The target was mitochondrial glutaredoxin-2 from Rotaria.

Target sequence: MNAINFQISNNDKRTLINATIIIFRNVFRRITLSANVASSISSNDVLVDKVQQLINNHKVIIFSKTFCPYCIKAKEILGRYKLHDYKIVELDEIPNGNEYQNILEKIIDAKTVPRIFIDGKCIGGCDDTLILHRNGDLEKILKQINTI

Starting nanobody, numbered sequentially along the chain: QVQLVESGGGSVQAGGSLRLSCAASGKTLNIQIMGWFRQAPGKEREGVAALRVLGGSTYYADSVKGRFTVSLDNAKNTVYLQMNSLKPEDTALYYCAAARENTLDALDPSNYDYWGQGTQVTVSA

Structure prediction before any mutation:
């Protein structure tokens, strides 16, 4: 009787320790998800929030480089619409422009410029903008969100 | 990194209706077009209907125009195919698909990056 109880007692201690760790990890994860939005900000997390806010706070936004031929063409296409809420971010003219591209790659799987968002949704790059322009969908989108 | 899950398939008599659903999850911000495709036994996969996520432009194969309607619930990331006046020739495995890039031909399956596993639609005479 005592040998069985002794072996069960040792296994019970390991099981209790592991269950306590699992319970603590699960409870801590639920609590810290709320808190971590505010308290675990690193410099990269701050920039992720900034990029996300830029995307959400402008009806039309382009991430661009001033000398990129595709960026110039995309801005020329968009410029034909006389947009009311249009943000241009020239990544070669800001600090951390390369980090902006790395963040864009993480959120939409696309790193290249130009990168265009309308109403918080990525429409793609220059070729995508041109296709939407040619087929009349770009004008339809811009009217629907009241930016023209 | 996008998952597509179809539902709503089944068996129906000719003249009946079915509504297919496709729920998209994952990194859906870069999805430009959602489409429905079908493949009958011994035939090639063909485009049925498609919708551009921004702007809502729709495209239909001639064989389904006026009978089928594609729509999108953006809040749920879910595309629907309402199929009315079904015919035996509509019998096929129906696939939901998503494209990351815009194209002038939204009914060409080669332009699509992500595919669901399909849902069977069977229309009896």
């Amino acid at each position: 009787m005592n040998a069985i109880n002794f072996q069960i007692s040792n296994n019970d201690k390991r099981t209790l320790i592991n269950a306590t760790i699992i319970i603590f990890r699960n409870v801590f994860r639920r609590i810290t998800l709320s808190a971590n939005v505010a308290s675990s900000i690193s410099s990269n997390d701050v920039l992720v929030d900034k990029v996300q806010q830029l995307i959400n706070n402008h009806k039309v936004i382009i991430f661009s480089k001033t000398f990129c031929p595709y960026c110039i063409k995309a801005k020329e296409i968009l410029g034909r619409y006389k947009l009311h809420d249009y943000k241009i971010v020239e990544l070669d003219e800001i600090p951390n422009g390369n980090e902006y591209q790395n963040i864009l790659e993480k959120i939409i799987d696309a790193k290249t410029v130009p990168r265009i968002f309308i109403d918080g949704k990525c429409i793609g790059g220059c070729d995508d903008t041109l296709i939407l322009h040619r087929n009349g969908d770009l004008e339809k989108i811009l009217k629907q969100i009241n930016t023209i | 990194q996008v998952q597509l899950v179809e539902s709503g398939g089944g068996s129906v008599q000719a003249g009946g209706s079915l509504r297919l659903s496709c729920a998209a999850s994952g990194k859906t911000l870069n999805i430009q077009i959602m489409g429905w495709f079908r493949q009958a036994p011994g035939k090639e996969r063909e485009g049925v209907a498609a919708l551009r996520v921004l702007g809502g432009s729709t495209y239909y194969a001639d064989s389904v125009k006026g009978r089928f309607t594609v729509s999108l619930d953006n809040a749920k990331n879910t595309v629907y195919l309402q199929m009315n006046s079904l015919k035996p020739e509509d019998t096929a495995l129906y696939y939901c698909a998503a494209a990351r890039e815009n194209t002038l031909d939204a009914l060409d399956p080669s332009n699509y990056d992500y595919w669901g596993q399909g849902t069977q639609v069977t229309v009896s005479a």

Every structure described here was a computed model of the complex, and every binding outcome was a prediction rather than a measurement.

The first variant carried D113→K, reversing the charge of a CDR3 residue that had no steady contact with the target. With this swap, the binder's predicted affinity fell. The variant could not be placed on the target with confidence, so no contact explained the loss, and the starting design remained the parent.

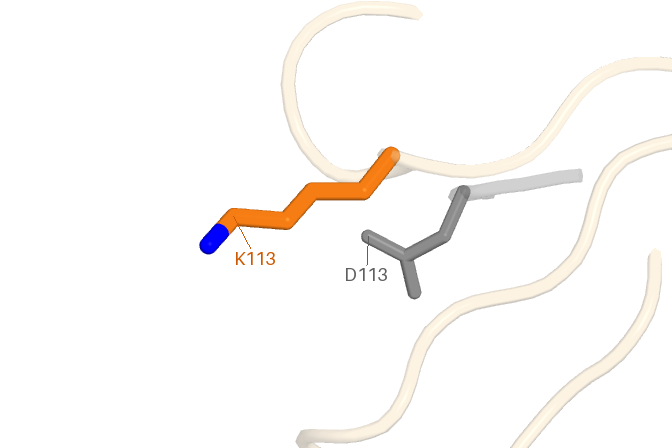
The binder's D113→K swap is shown with the old side chain in gray and the new in orange; target residues, blue in other close-ups, are too distant to appear. These views use one predicted model apiece and draw its polar contacts as dashes; the text goes by what most predictions agree on, which may be fewer bonds.

R100→T shortened a CDR3 arginine that hydrogen-bonded to the backbone of target D109. The swap likely made the binder neither tighter nor looser than the parent. Threonine made no lasting contact, which suggested that the arginine's bond was worth little, perhaps because fixing a long, flexible side chain in place has its own cost. The parent was unchanged.

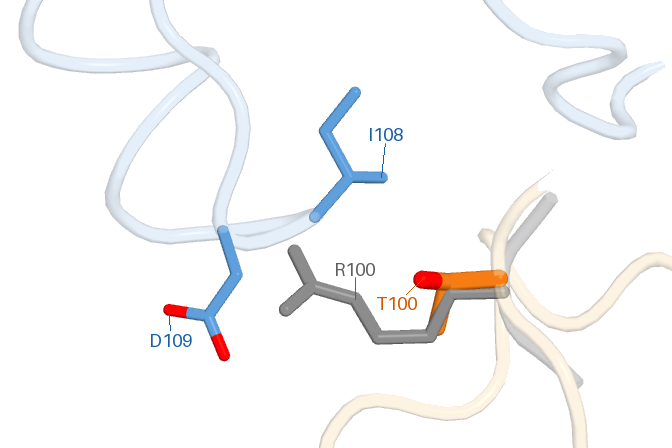
The binder's R100→T swap is shown beside target I108 and D109.

N30→G/D113→K paired the earlier charge reversal with removal of a CDR1 side chain that lay against target I108 and hydrogen-bonded to its backbone. The modelled grip of this variant loosened, and it was dropped. No reliable pose emerged. Glycine could not have supplied asparagine's side-chain contacts, but D113→K had been unfavorable alone, so the effect of N30→G stayed unresolved.

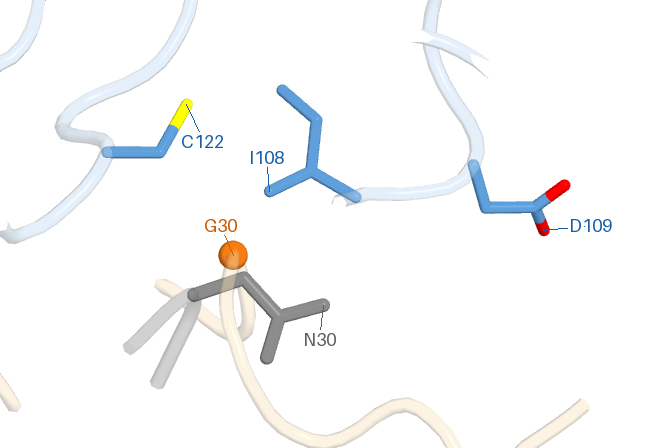
The binder's N30→G swap is shown with target I108, D109 and C122.

G55→S/N102→L altered two loops. In CDR2, G55 grazed target K140, I141 and Q144. In CDR3, N102 hydrogen-bonded to target D128 through both backbone and side chain, and rested on I131 and L132. Carrying both swaps, the binder was predicted to be weaker than the parent, which was retained. Its placement was uncertain. Leucine's side chain cannot hydrogen-bond to aspartate, a plausible cost, though serine might also have contributed.

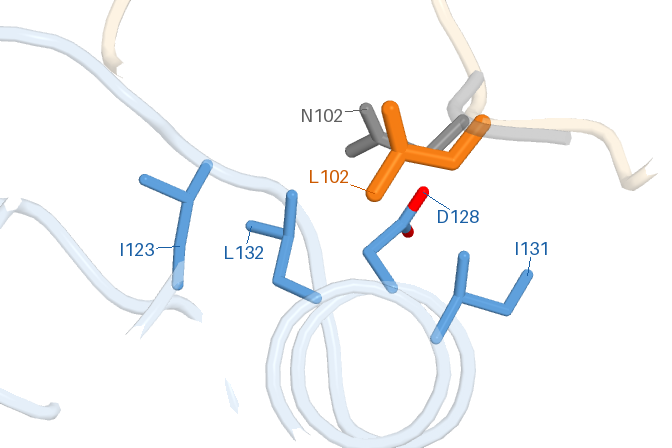
The binder's N102→L swap, laid onto the parent's pose, is shown with target I123, D128, I131 and L132.

S57→W/Y59→T replaced two CDR2 residues that each hydrogen-bonded to target D137. With these swapped in, the binder ended up weaker in the prediction, and neither was kept. The model found no convincing pose. Tryptophan may have been too bulky for the serine's place, or threonine too short to reach as tyrosine had.

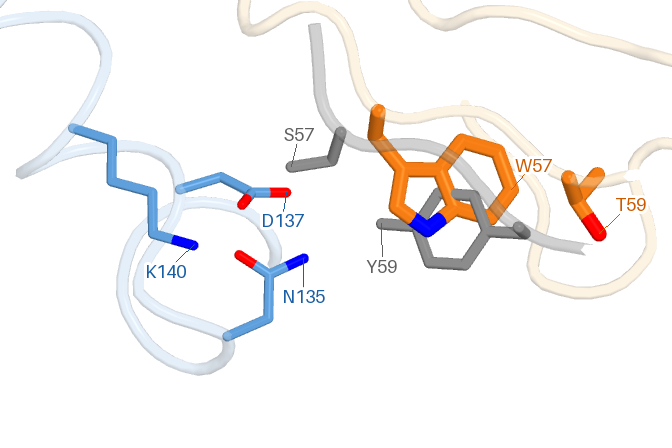
The binder's S57→W/Y59→T swaps are shown near target N135, D137 and K140.

R52→I put a branched hydrocarbon in place of the CDR2 arginine that formed a salt bridge with target D137. Per the model, the swap probably lowered affinity, so the parent stood. No dependable pose was obtained. Isoleucine cannot pair with a carboxylate, and this parent may have relied on that pairing to position its loop.

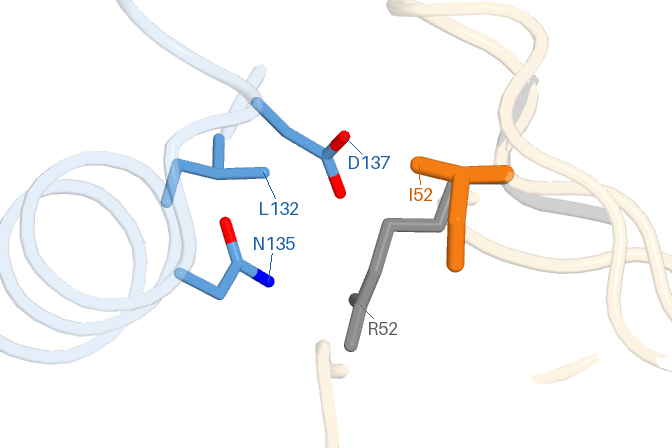
The binder's R52→I swap is shown with target L132, N135 and D137.

E101→R/N102→H changed neighbors in CDR3, where E101 only brushed target D128, while N102 hydrogen-bonded to it and lay against I131 and L132. Through these swaps, predicted affinity rose sharply. The pose shifted, and H102 kept the backbone bond to target D128 while packing against D128, I131 and L132. Binder R101 still only brushed D128, and binder L54 gained contact with target I118. A positive charge near the aspartate probably relieved repulsion, and the histidine ring may have covered the helix better, but neither swap was tested alone. This variant became the parent.

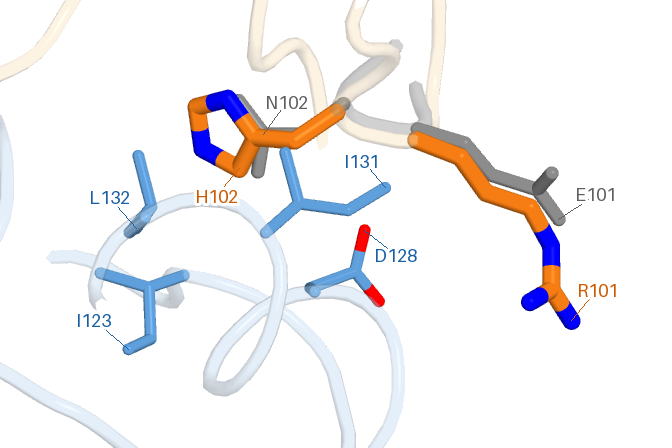
The binder's E101→R/N102→H swaps are shown with target I123, D128, I131 and L132.

R52→I was then made in this parent, whose R52 also formed a salt bridge with target D137. The swap likely made the binder tighter, according to the model, and it was carried forward. The pose shifted again, leaving I52 in only glancing contact with D137. That contact did not explain the gain; possibly the altered CDR3 made the salt bridge dispensable and allowed a better seating. The same swap had thus given opposite predictions in two backgrounds, a reason to retest swaps after a pose changes.

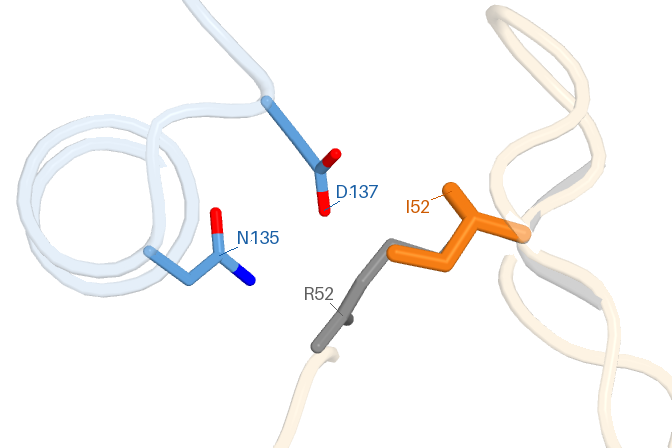
The binder's R52→I swap is shown near target N135 and D137, with the earlier binder laid onto the new pose.

T28→V/L54→D/R101→H/T103→S spanned all three loops. T28 in CDR1 had no steady partner, and L54 in CDR2 nestled against target I118, K121 and I141. In CDR3, R101 by now formed a salt bridge with target D128, and T103 skimmed I131. The variant's computed grip loosened greatly, and it was discarded without a trustworthy pose. Placing a charged aspartate against two isoleucines was probably costly, as was trading arginine for a mostly neutral histidine, but the four effects could not be separated.

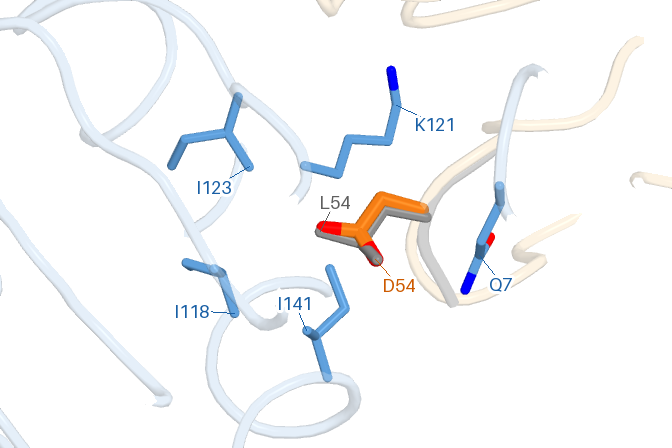
The binder's L54→D swap, laid onto the parent's pose, is shown with target I118, K121, I123 and I141.

Q32→N/S57→T/R100→T/A106→P also spanned the three loops. Q32 in CDR1 hydrogen-bonded to the backbone of target C122 and leaned on I123, while S57 in CDR2 bonded to target D137. In CDR3, R100 now had a salt bridge with target D109, and A106 had no steady contact. Carrying these swaps, the binder was predicted to be stronger than the parent, and replaced it.

N32 preserved the glutamine's contacts, T57 hydrogen-bonded to both target D137 and K140, and T100 and P106 had no lasting partners. Binder Y59 lost its bond to D137, but binder K27 gained one to the backbone of target K106. Binder L29 gained packing on target I108 and a backbone-to-backbone bond with C122. The shorter N32 may have drawn CDR1 closer to the target strand, although the gain belonged to the set as a whole.

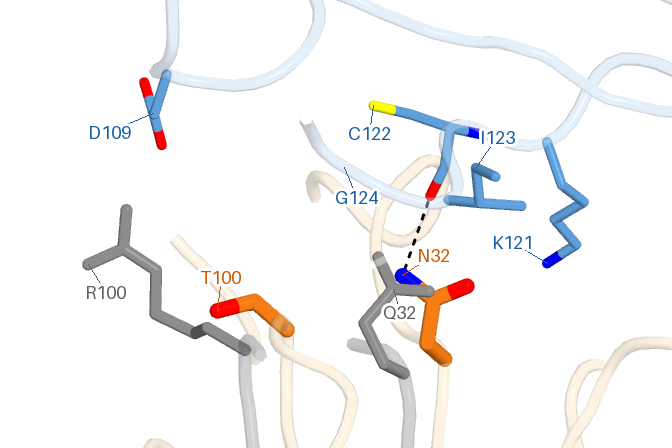
The binder's Q32→N and R100→T swaps are shown with target D109, K121, C122 and I123.

H102→N/T103→R restored the original asparagine and placed an arginine beside it. H102 had held target D128 through a backbone hydrogen bond and covered D128, I131 and L132, while T103 skimmed I131. With these swapped in, the binder ended up far weaker in the model, and the parent was kept. N102 touched only target L132, R103 hardly reached I131, and binder T57 lost its bond to target D137. This fitted the idea that the histidine ring helped seat CDR3, though the arginine could also have disturbed the loop.

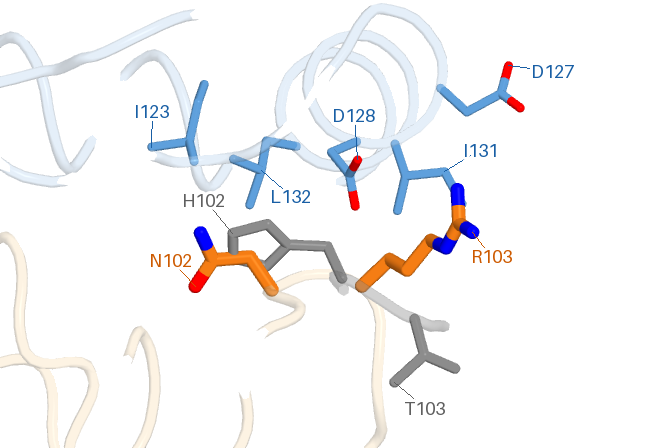
The binder's H102→N/T103→R swaps are shown with target D127, D128, I131 and L132.

L54→F enlarged the CDR2 leucine that sat against target I118, K121 and I141. Per the model, this probably lowered affinity a great deal, and leucine stayed. F54 touched target K121, I123 and I141, but not I118. Binder N30 lost its packing on target C122, and binder G55 and T57 lost hydrogen bonds to target Q144 and K140, respectively. The rigid ring seemed to fit poorly enough to displace its neighbors, suggesting that shape mattered here as well as hydrophobicity.

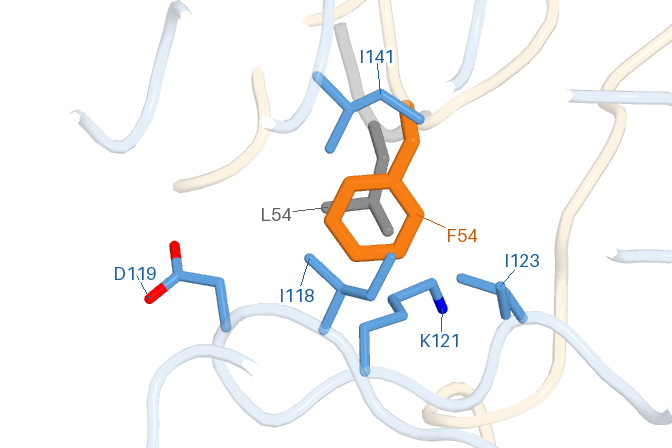
The binder's L54→F swap is shown among target I118, K121, I123 and I141.

G55→A added a methyl group to the CDR2 glycine whose backbone hydrogen-bonded to target Q144. With this change, predicted affinity rose, and the variant became the parent. A55 packed against target D137 and I141, and its backbone bonded to both K140 and Q144, although binder L54 lost contact with target I118. The methyl probably filled a small gap against the helix and steadied the loop. Serine, also small but polar, had been tried only alongside N102→L in another parent, so that result had said little about this position.

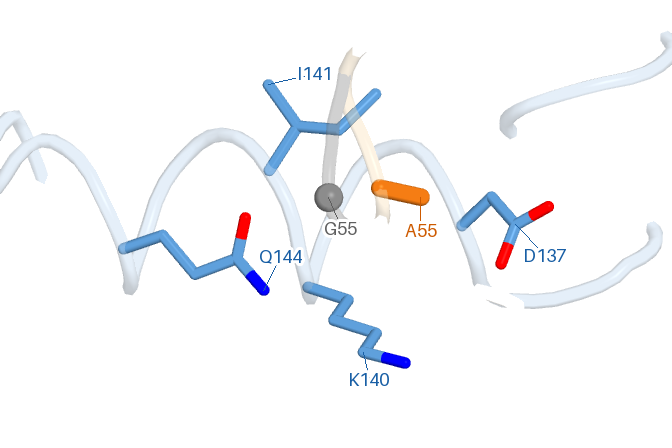
The binder's G55→A swap is shown with target D137, K140, I141 and Q144.

T57→Y put an aromatic side chain where threonine hydrogen-bonded to target D137 and K140. The variant's predicted grip loosened markedly, and it was set aside. Y57 lay against K140 but made neither bond. Binder Y59 regained its bond to D137, yet A55 lost its packing there and its backbone bond to K140, and binder N30 lost contact with target C122. Tyrosine likely held its hydroxyl too far from the backbone for such a close approach.

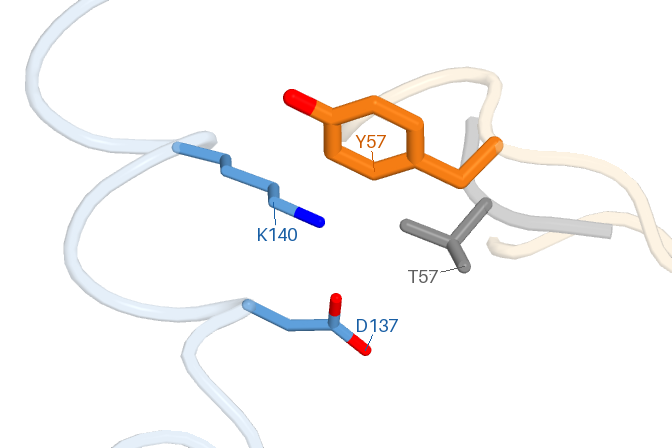
The binder's T57→Y swap is shown with target D137 and K140.

T28→S/I52→F/G56→A/T57→V combined one CDR1 swap with three in CDR2. The backbone of T28 now hydrogen-bonded to target K121, I52 and G56 lightly touched target D137 and K140, respectively, and T57 bonded to both. Carrying these swaps, the binder was expected to be much weaker than the parent, which stayed. No pose could be assigned confidently. Valine matches threonine's shape but lacks its hydroxyl, one plausible cause, though added bulk at positions 52 and 56 could also have crowded the loop.

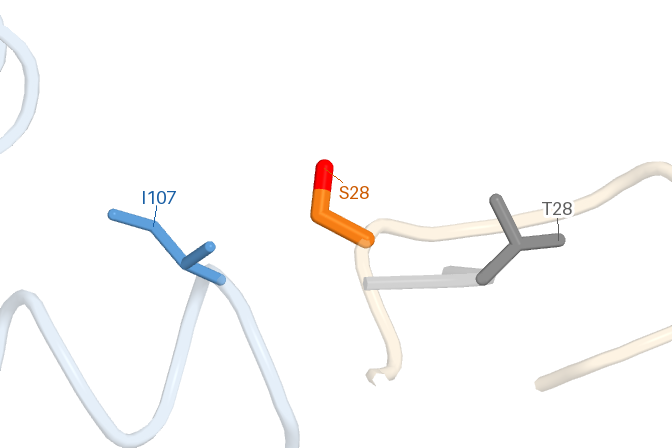
The binder's T28→S swap, laid onto the parent's pose, is shown near target I107.

The best design overall carried Q32→N/R52→I/G55→A/S57→T/R100→T/E101→R/N102→H/A106→P. It was predicted to bind far better than the starting nanobody, with a confidently modelled interface.

Final sequence: QVQLVESGGGSVQAGGSLRLSCAASGKTLNINIMGWFRQAPGKEREGVAALIVLAGTTYYADSVKGRFTVSLDNAKNTVYLQMNSLKPEDTALYYCAAATRHTLDPLDPSNYDYWGQGTQVTVSA

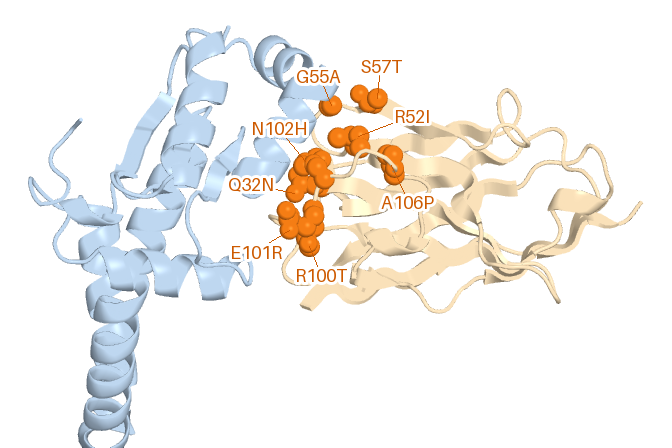
The whole final complex is shown with the target in pale blue, the binder in pale orange and the side chains that differ from the start as orange spheres.

The predictions favored a binder that engaged this target with all three loops. In CDR1, that meant a positive K27 beside target D109, L29 and N30 against target I108, and hydrogen bonds to the target backbone at K106, I108 and C122, with a short amide at binder position 32. In CDR2, they favored aliphatic V53 and L54 against target K121, with L54 also reaching I141, then a small alanine at 55 and a compact hydroxyl side chain at 57 for target D137 and K140. In CDR3, they favored the pairing of a positive R101 beside target D128 with a histidine at 102 over D128, I131 and L132. Arginine was dispensable at binder position 100, while isoleucine was preferred at 52 only after CDR3 had changed.

The clearest things to avoid were phenylalanine at binder position 54, tyrosine at 57 and, for no evident structural reason, lysine at 113. With less certainty, because these swaps came in groups, the predictions also disfavored a negative charge at 54, loss of the hydroxyl at 57, and breaking up the R101 and H102 pair.